User: The target is a bacterial glycoside hydrolase family 65 C-terminal domain-containing protein, possibly just one domain of it.

Target sequence: MAPHVGRGGWTWYTGSAGWMYRFVVESLLGLRLEGNRLRIEPCLPADWKAFTVHYRFRETVYHIVVQLIPPASSDQRLSVDGHDEAGMAVQLVDDRLEHWVKVRVQAVSP

Starting minibinder: QYIRITMPFGSSKQAKRHLKRFLERTLRRFIRRMKREAEKDGTKEALKEYKRQKRKLKRLVRKIKKAIKKKNPSYTIELPAPASQ

Backbone model:
Amino acid sequence: MAPHVGRGGWTWYTGSAGWMYRFVVESLLGLRLEGNRLRIEPCLPADWKAFTVHYRFRETVYHIVVQLIPPASSDQRLSVDGHDEAGMAVQLVDDRLEHWVKVRVQAVSP
Amino acid sequence: QYIRITMPFGSSKQAKRHLKRFLERTLRRFIRRMKREAEKDGTKEALKEYKRQKRKLKRLVRKIKKAIKKKNPSYTIELPAPASQ
Repeated sequence: MAPHVGRGGWTWYTGSAGWMYRFVVESLLGLRLEGNRLRIEPCLPADWKAFTVHYRFRETVYHIVVQLIPPASSDQRLSVDGHDEAGMAVQLVDDRLEHWVKVRVQAVSP
Repeated sequence: QYIRITMPFGSSKQAKRHLKRFLERTLRRFIRRMKREAEKDGTKEALKEYKRQKRKLKRLVRKIKKAIKKKNPSYTIELPAPASQ
């Protein structure tokens, strides 16, 4: 029984899975969910190469492929199902379909 | 809701060393943040849970570092994801 009252930054009311998510997803990979908008802004070294994310949002699945491009490249972009977005974020919707997100983002300089 | 992440890594000796250092630095920074939040709460329960989470995160990073040493370095993890707001 956790009698704690107050702090929303801790997860002992709901278990410890929150800290693991915050470390891997947010701190390490730079993905942030704000409402239903997923921002994809990693700060990873080039040796990381890439990563893929399969995100089940209710009954809809987002297949996200993130490629790291050289720091000198200015060709950052994000597309959803072949359509470029204005920023580095995707609006999550529950349309019961599958969506493909392709992200090109600069690796951090040494 | 869930999230599955697959992370292939560079396989050269230099890449492996660089990635290990990056993981250790990132982990240290995150553990410091967890400690500050537990100390702000101030209860024995918060400090005990901080130690549990620190141990779990160190174990995770150890597993990732082990995967980086492999011939085809890659790591896959599945986590529950937060519900939308």

Reply: All structures and binding effects here are computed estimates that only experiments could confirm.

User: What happens if the binder changes Phe9 to Leu, Leu27 to Met, Lys56 to Met and Leu79 to Met?

Reply: Computed binding goes down, so the starting design remains the running best. In the binder's loop, Leu9 gives up Phe9's contact with target Trp48, and neighboring Gly10 loses its backbone hydrogen bond to target Asp47. Met79, on the second strand, trades target Met20 for Tyr21, while the helical mutations change little. The loosened loop may be the cost.

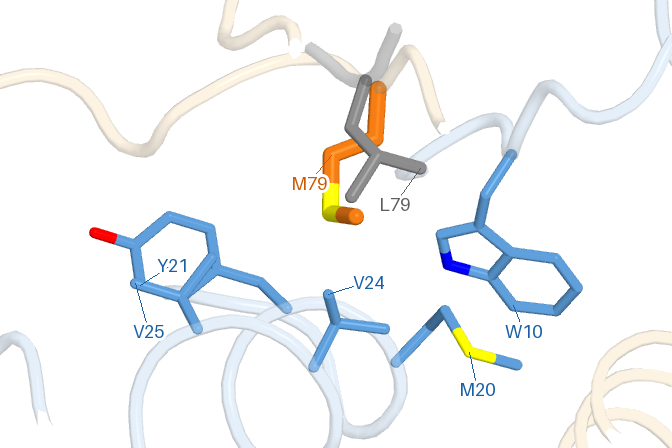
Leu79 to Met near target Met20, Tyr21 and Val24, with the old side chain gray, the new one orange and target residues blue. Here and below, any dashes link polar atoms that lie close in one sampled model; the text goes by what most predictions agree on, which may be fewer bonds.

User: What about Arg4 to Ile, Ala15 to Leu, Thr43 to Ala and Glu49 to Gln?

Reply: Predicted affinity is much lower, with no reliable placement for the binder. Arg4, on its first strand, had paired with target His54 through the backbone and rested against it. Helical Ala15 had touched target Asp47, where leucine might be too bulky, but no single cause can be picked out.

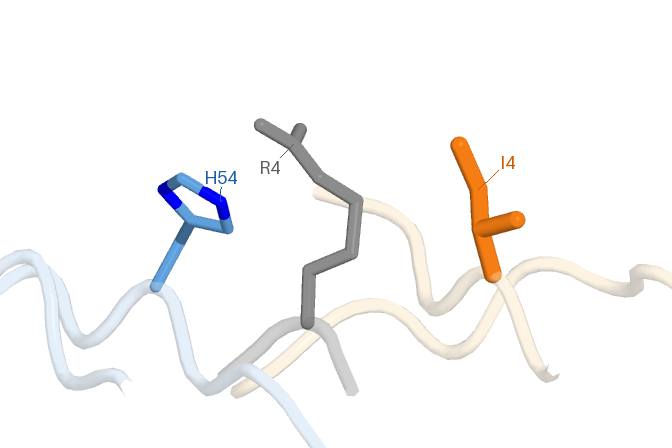
Arg4 to Ile beside target His54, overlaid on the earlier pose.

User: And Gln1 to Arg, Leu27 to Ile, Lys40 to Leu and Lys56 to Asn?

Reply: Computed binding is about unchanged, and the mutations are not kept. At the binder's tip, Arg1 leans on target Arg56 instead of Phe57, displacing nothing obvious, though binder Tyr2 loses its hold on Arg56. Ile27 preserves the first helix's hydrophobic contact with target Phe23, and positions 40 and 56 contribute little either way.

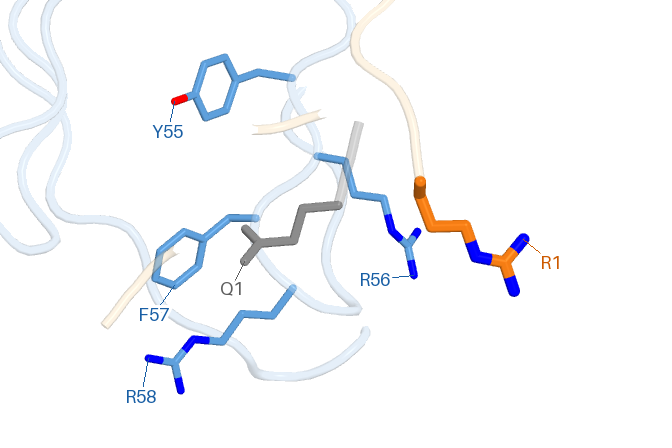
Gln1 to Arg near target Arg56, Phe57 and Arg58.

User: How do Phe30 to Leu, Arg33 to Phe and Ser84 to Thr fare?

Reply: They are predicted to weaken binding sharply. Phe30, in the binder's first helix, had spanned target Trp19, Arg22, Phe23 and Ser27; leucine reaches only Trp19. In the tail, Thr84 loses serine's hydrogen bonds to target Asn36 and Arg58. Phe33 removes a positive charge near target Arg22 and meets Trp19, but apparently cannot compensate.

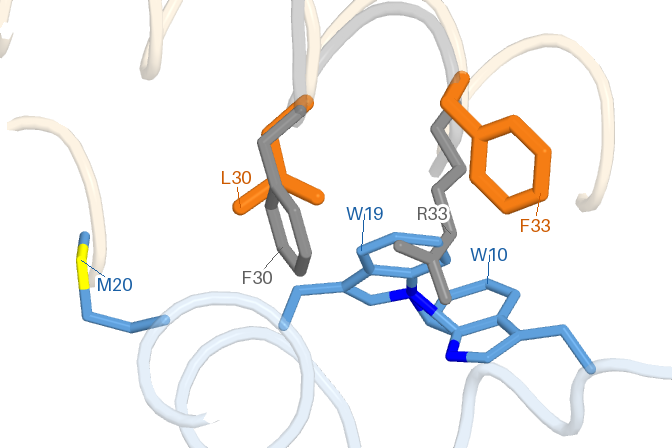
Phe30 to Leu and Arg33 to Phe near target Trp19 and Met20, with the old binder overlaid on the new pose.

User: What comes of Tyr2 to Leu, Leu57 to Tyr and Pro82 to Lys?

Reply: Computed binding drops steeply, and the binder's position becomes uncertain. Its Tyr2 had lain against target Arg56, and its tail's Pro82 against target Tyr21. Leu57, in the second helix, had nestled against target Met20 and Phe23, where tyrosine may be too large.

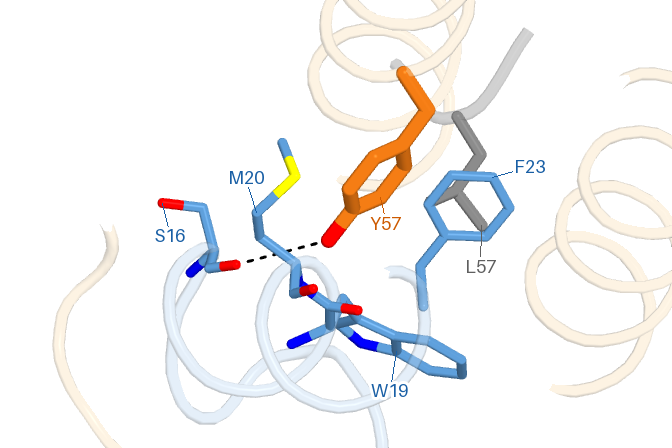
Leu57 to Tyr near target Trp19, Met20 and Phe23.

User: Suppose the mutations are Tyr2 to Arg, Thr6 to Val, Arg33 to Ala and Pro82 to Leu.

Reply: These are expected to hurt. The binder's first strand slips along the target's: position 2 pairs with target His54 instead of Arg56, and position 6 with Ala50 instead of Thr52. Binder Ile3 leaves target Tyr21, Val25 and Tyr55. Although Leu82 still touches target Tyr21 and Ala33 meets Trp19, the shifted strand seems a poorer fit.

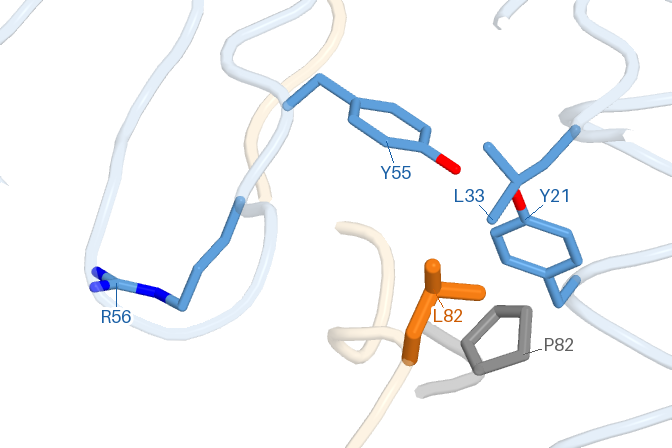
Pro82 to Leu near target Tyr21, Leu33 and Tyr55.

User: What about Leu23 to Val, Leu27 to Val, Leu79 to Lys and Pro82 to Tyr?

Reply: Predicted affinity is far lower, and no dependable complex emerges. The binder's helical Leu23 and Leu27 had covered target Leu28, Trp48 and Phe23, which shorter valines might not reach. Lys79 also brings a charge where leucine met the nonpolar target Met20 and Val24. Any of these, or the bulkier Tyr82, could contribute.

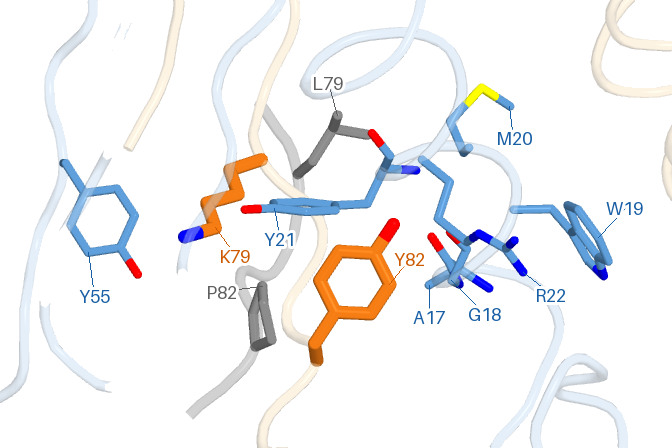
Pro82 to Tyr and Leu79 to Lys near target Met20 and Tyr21, overlaid on the earlier pose.

User: And Tyr2 to Leu, Thr6 to Arg, Phe30 to Leu and Ile77 to Leu?

Reply: This variant is predicted to impair binding. Binder Leu2 loses the backbone hydrogen bond to target Arg56 and only grazes that strand. Leu30 holds target Trp19 and Phe23 but lets go of Arg22 and Ser27. Arg6 and Leu77 keep their predecessors' contacts, so the lost aromatic rings are the likelier explanation.

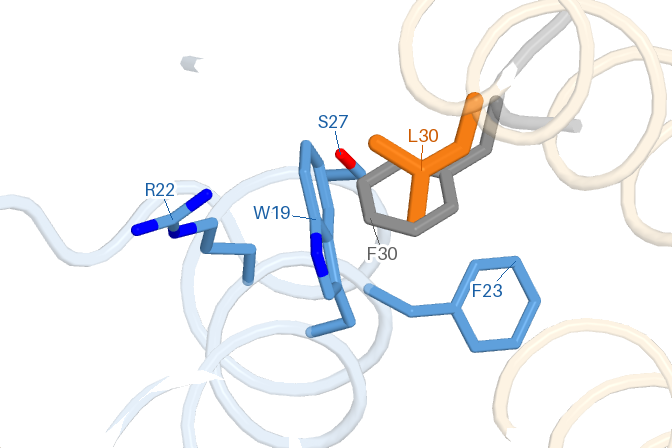
Phe30 to Leu among target Trp19, Arg22, Phe23 and Ser27.

User: What do Ile5 to Leu, Phe22 to Ala and Ser84 to Lys do?

Reply: Computed binding goes down. On the binder's first strand, Leu5 keeps target Leu29 but loses Val53. In its first helix, Ala22 retains only target Pro45, whereas phenylalanine also covered Leu28, Leu44 and Trp48, so a hydrophobic patch is probably left underfilled. Lys84 forfeits the tail's hydrogen bonds as well.

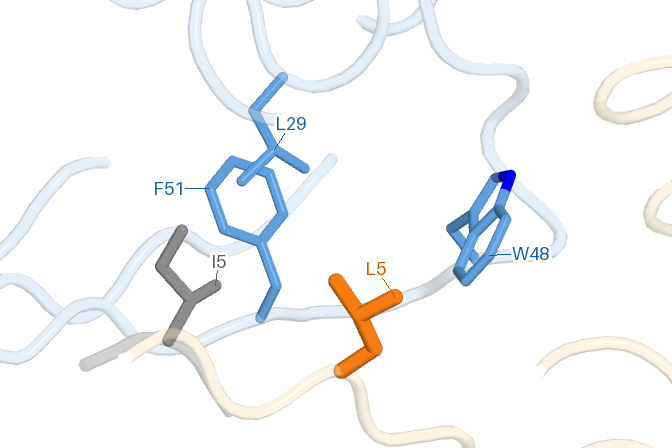
Ile5 to Leu near target Leu29, Trp48 and Phe51, with the old binder overlaid on the new pose.

User: How about Ile3 to Ser, Ile5 to Asn, Val61 to Phe and Ser84 to Asn?

Reply: They are expected to hurt badly, and the binder has no clear docking position. Its Ile3 and Ile5 had formed the strand's hydrophobic face against target Tyr21, Val25, Leu29, Val53 and Tyr55, which small polar side chains would cover poorly. Phe61, in the second helix, might also crowd target Phe23.

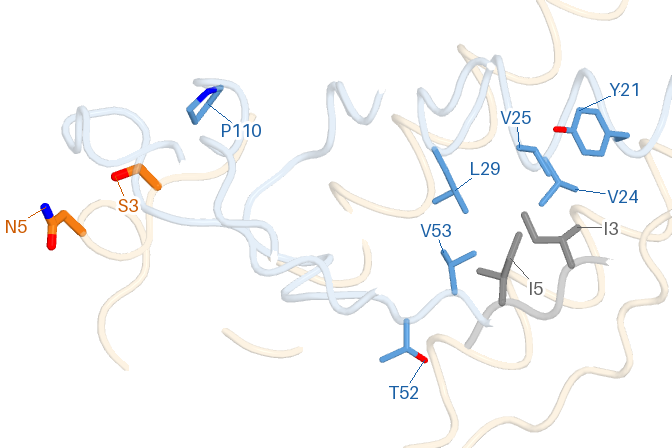
Ile3 to Ser and Ile5 to Asn near target Tyr21, Val25, Leu29 and Val53, overlaid on the earlier pose.

User: What follows from Gln1 to Ile, Arg4 to Glu, Glu37 to Val and Thr43 to Val?

Reply: Predicted affinity is much lower, without a trustworthy pose. Binder Gln1 had touched target Phe57, and Glu4 reverses the charge beside target His54. Val37 cannot make the first helix's salt bridge to target Arg22, while Thr43 had no lasting contact. These contacts don't reveal which change matters.

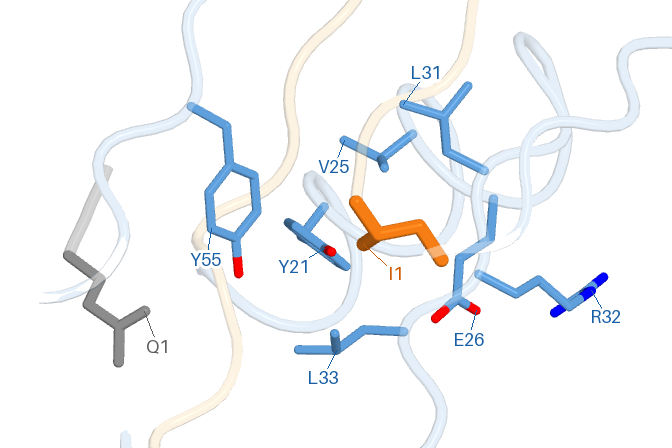
Gln1 to Ile near target Tyr21, Leu33 and Tyr55, overlaid on the earlier pose.

User: And Leu19 to Asn, Glu37 to Ala and Asp41 to His?

Reply: Computed binding goes up, and this becomes the running best. All three lie in the binder's first helix. Asn19 stays against target Asp47 and Trp48 and adds hydrogen bonds to their backbone, which its amide can make and leucine's side chain cannot. His41 settles against target His4 and Tyr13, where aspartate only brushed Trp12. Ala37 still touches target Trp19, and the lost salt bridge appears dispensable. The credit can't be divided among them.

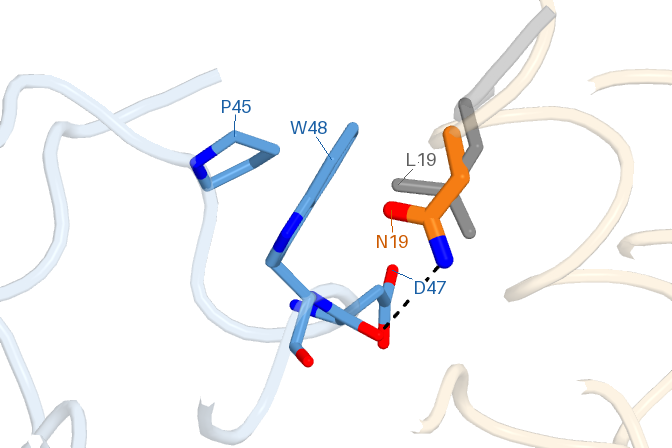
Leu19 to Asn beside target Pro45, Asp47 and Trp48.

User: From there, what about Ile3 to Val, Glu45 to Asn, Gln53 to Asn and Lys56 to Gln?

Reply: Predicted affinity holds about level, so the running best stands. The binder's shorter Val3 keeps target Tyr21 and Tyr55 but loses Val25 and Val53. In the second helix, Gln56 gains a hydrogen bond to target Ser16, Asn53 stays on target Trp19, and Asn45 remains out of steady contact. Gains and losses may cancel.

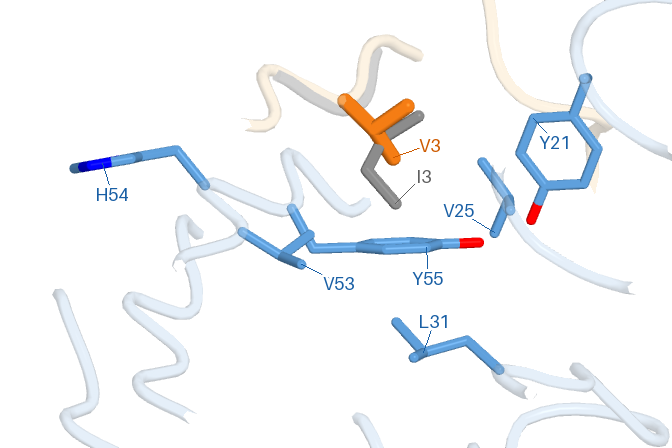
Ile3 to Val among target Tyr21, Val25, Val53 and Tyr55.

User: What happens with Leu57 to His, Ile64 to Met, Ile77 to Val and Ala83 to Pro?

Reply: Together they are predicted to strengthen binding, and all carry forward into a new running best. Binder His57 keeps target Met20 and Phe23, adds Trp19 and hydrogen bonds to its backbone, so the compact polar ring seems to serve both needs. Further along the second helix, the longer Met64 reaches target Leu28, and the tail's Pro83 meets target Trp12. These gains plausibly outweigh Val77's fainter contact with target Val24 and the lost hydrogen bonds to target Asp47, though no mutation is isolated.

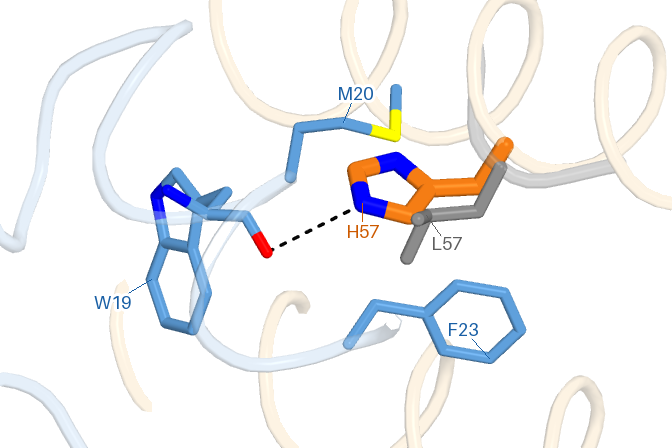
Leu57 to His against target Trp19, Met20 and Phe23.

User: On that design, what about Lys56 to Pro, Val77 to Leu and Pro82 to Phe?

Reply: Computed binding goes down. In this design, binder Lys56 hydrogen bonds to target Ser16; proline loses that bond and may strain the helix. Pro82 had fitted against target Trp12, Tyr21 and Leu33, but phenylalanine touches only Ala17. Leu77 regains target Val24, evidently without making up the difference.

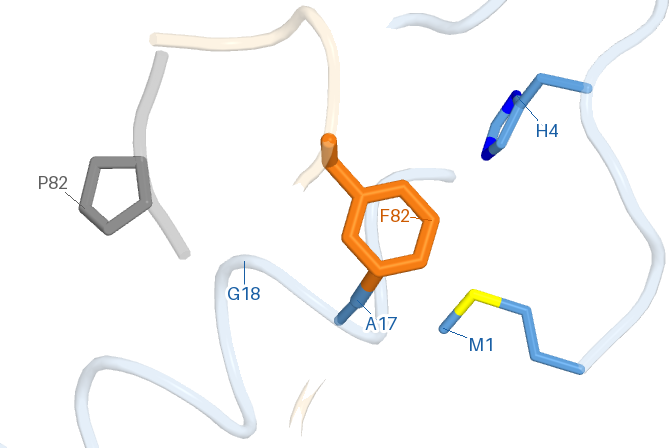
Pro82 to Phe near target His4, Ala17 and Gly18, with the old binder overlaid on the new pose.

User: And Tyr2 to Phe, Leu23 to Ser and Phe30 to Trp?

Reply: They are predicted to impair binding severely, leaving the pose in doubt. Binder Ser23 removes a hydrophobic partner for target Leu28, and Trp30 may overfill phenylalanine's place among target Trp19, Arg22 and Phe23. Phe2 drops only a hydroxyl beside target Arg56, with an unclear share in the result.

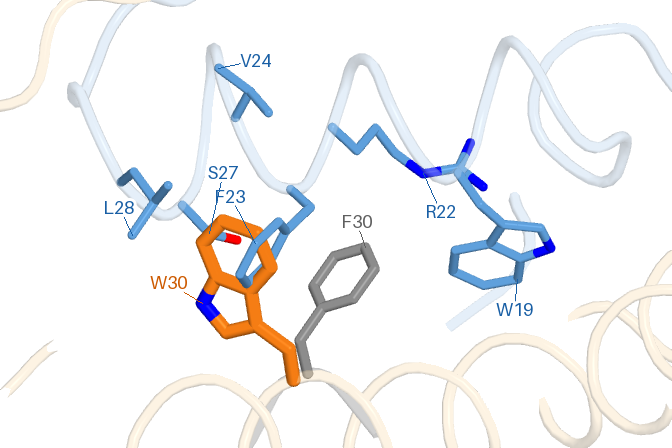
Phe30 to Trp near target Trp19, Arg22 and Phe23, overlaid on the earlier pose.

User: How do Arg4 to Glu, Ala15 to Gly and Phe30 to Lys turn out?

Reply: Predicted affinity is far lower, and the binder can't be placed reliably. Its Lys30 would put a positive charge near target Arg22 and remove the ring between target Trp19 and Phe23. Gly15 could loosen the helix beside target Asp47, and Glu4 again alters the strand opposite target His54.

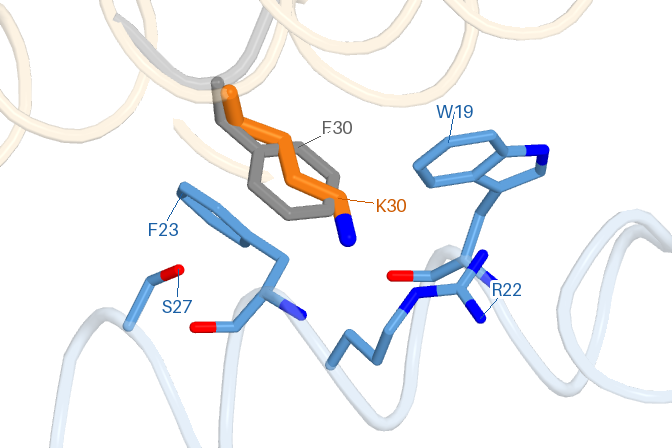
Phe30 to Lys near target Trp19, Arg22 and Phe23, overlaid on the earlier pose.

User: What about Gln1 to Trp, Thr26 to His, Leu27 to Val and His57 to Gln?

Reply: Computed binding falls sharply, with no convincing pose. Binder Gln1 had hydrogen bonded to the backbone of target Arg58, and Thr26 had sat against target Ser27 and Leu28; larger rings may fit neither site. Val27 and Gln57 could both thin the packing around target Phe23.

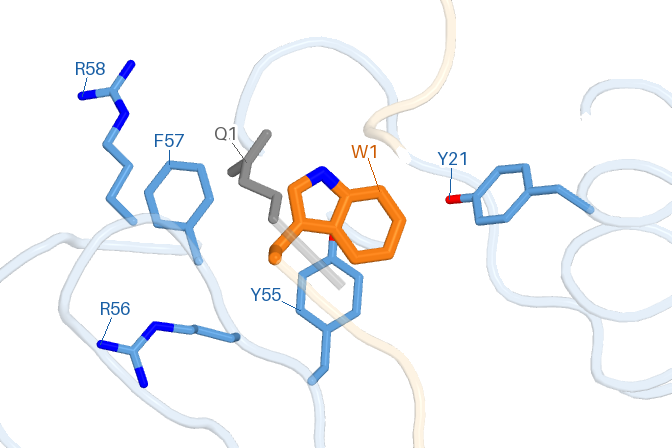
Gln1 to Trp near target Arg56, Phe57 and Arg58.

User: And Tyr2 to Phe, Phe9 to Gln and Leu60 to Tyr?

Reply: These are expected to hurt greatly, and the arrangement of the complex is uncertain. Binder Phe9 had rested on target Trp48, a contact glutamine would likely mimic poorly. Tyr60, in the second helix, brings bulk and a hydroxyl to target Met20 and Phe23. Phe2's role is again unresolved.

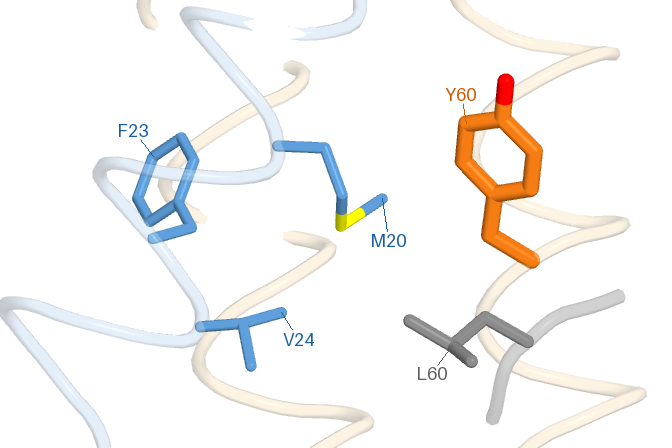
Leu60 to Tyr near target Met20, Phe23 and Val24.

User: Which design comes out on top, and what does this target want?

Reply: The best overall carries Leu19 to Asn, Glu37 to Ala, Asp41 to His, Leu57 to His, Ile64 to Met, Ile77 to Val and Ala83 to Pro. Its predicted affinity is higher than the starting design's, and its interface is modelled with confidence.

Final sequence: QYIRITMPFGSSKQAKRHNKRFLERTLRRFIRRMKRAAEKHGTKEALKEYKRQKRKHKRLVRKMKKAIKKKNPSYTVELPAPPSQ

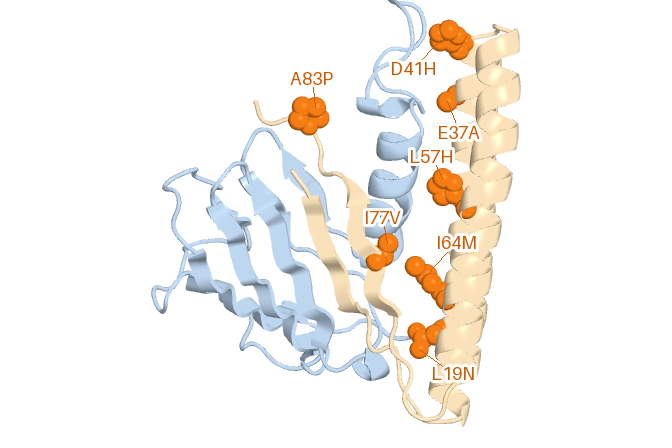
The whole final complex, with the target pale blue, the binder pale orange and side chains that differ from the start as orange spheres.

The predictions favor a binder strand paired with target Thr52, His54 and Arg56, keeping Tyr2 and Arg4, with branched hydrophobic side chains at binder positions 3 and 5. Binder Phe9 covers target Trp48. Against the target's helix from Trp19 to Leu28, they favor phenylalanine at binder positions 22 and 30 and medium-sized hydrophobic residues at 23, 27, 60, 64 and 79. Polar groups suit places where they find a partner, as binder Asn19 does with target Trp48, His57 with the backbone of target Trp19, and Ser84 with target Arg58. Prolines at binder positions 82 and 83 suit target Trp12.

Since every variant combines mutations, the cautions are inferences: avoid shifting the strand, replacing binder Phe30 or Pro82, putting tyrosine at 57 or 60, and placing charges or small polar side chains on the hydrophobic contacts.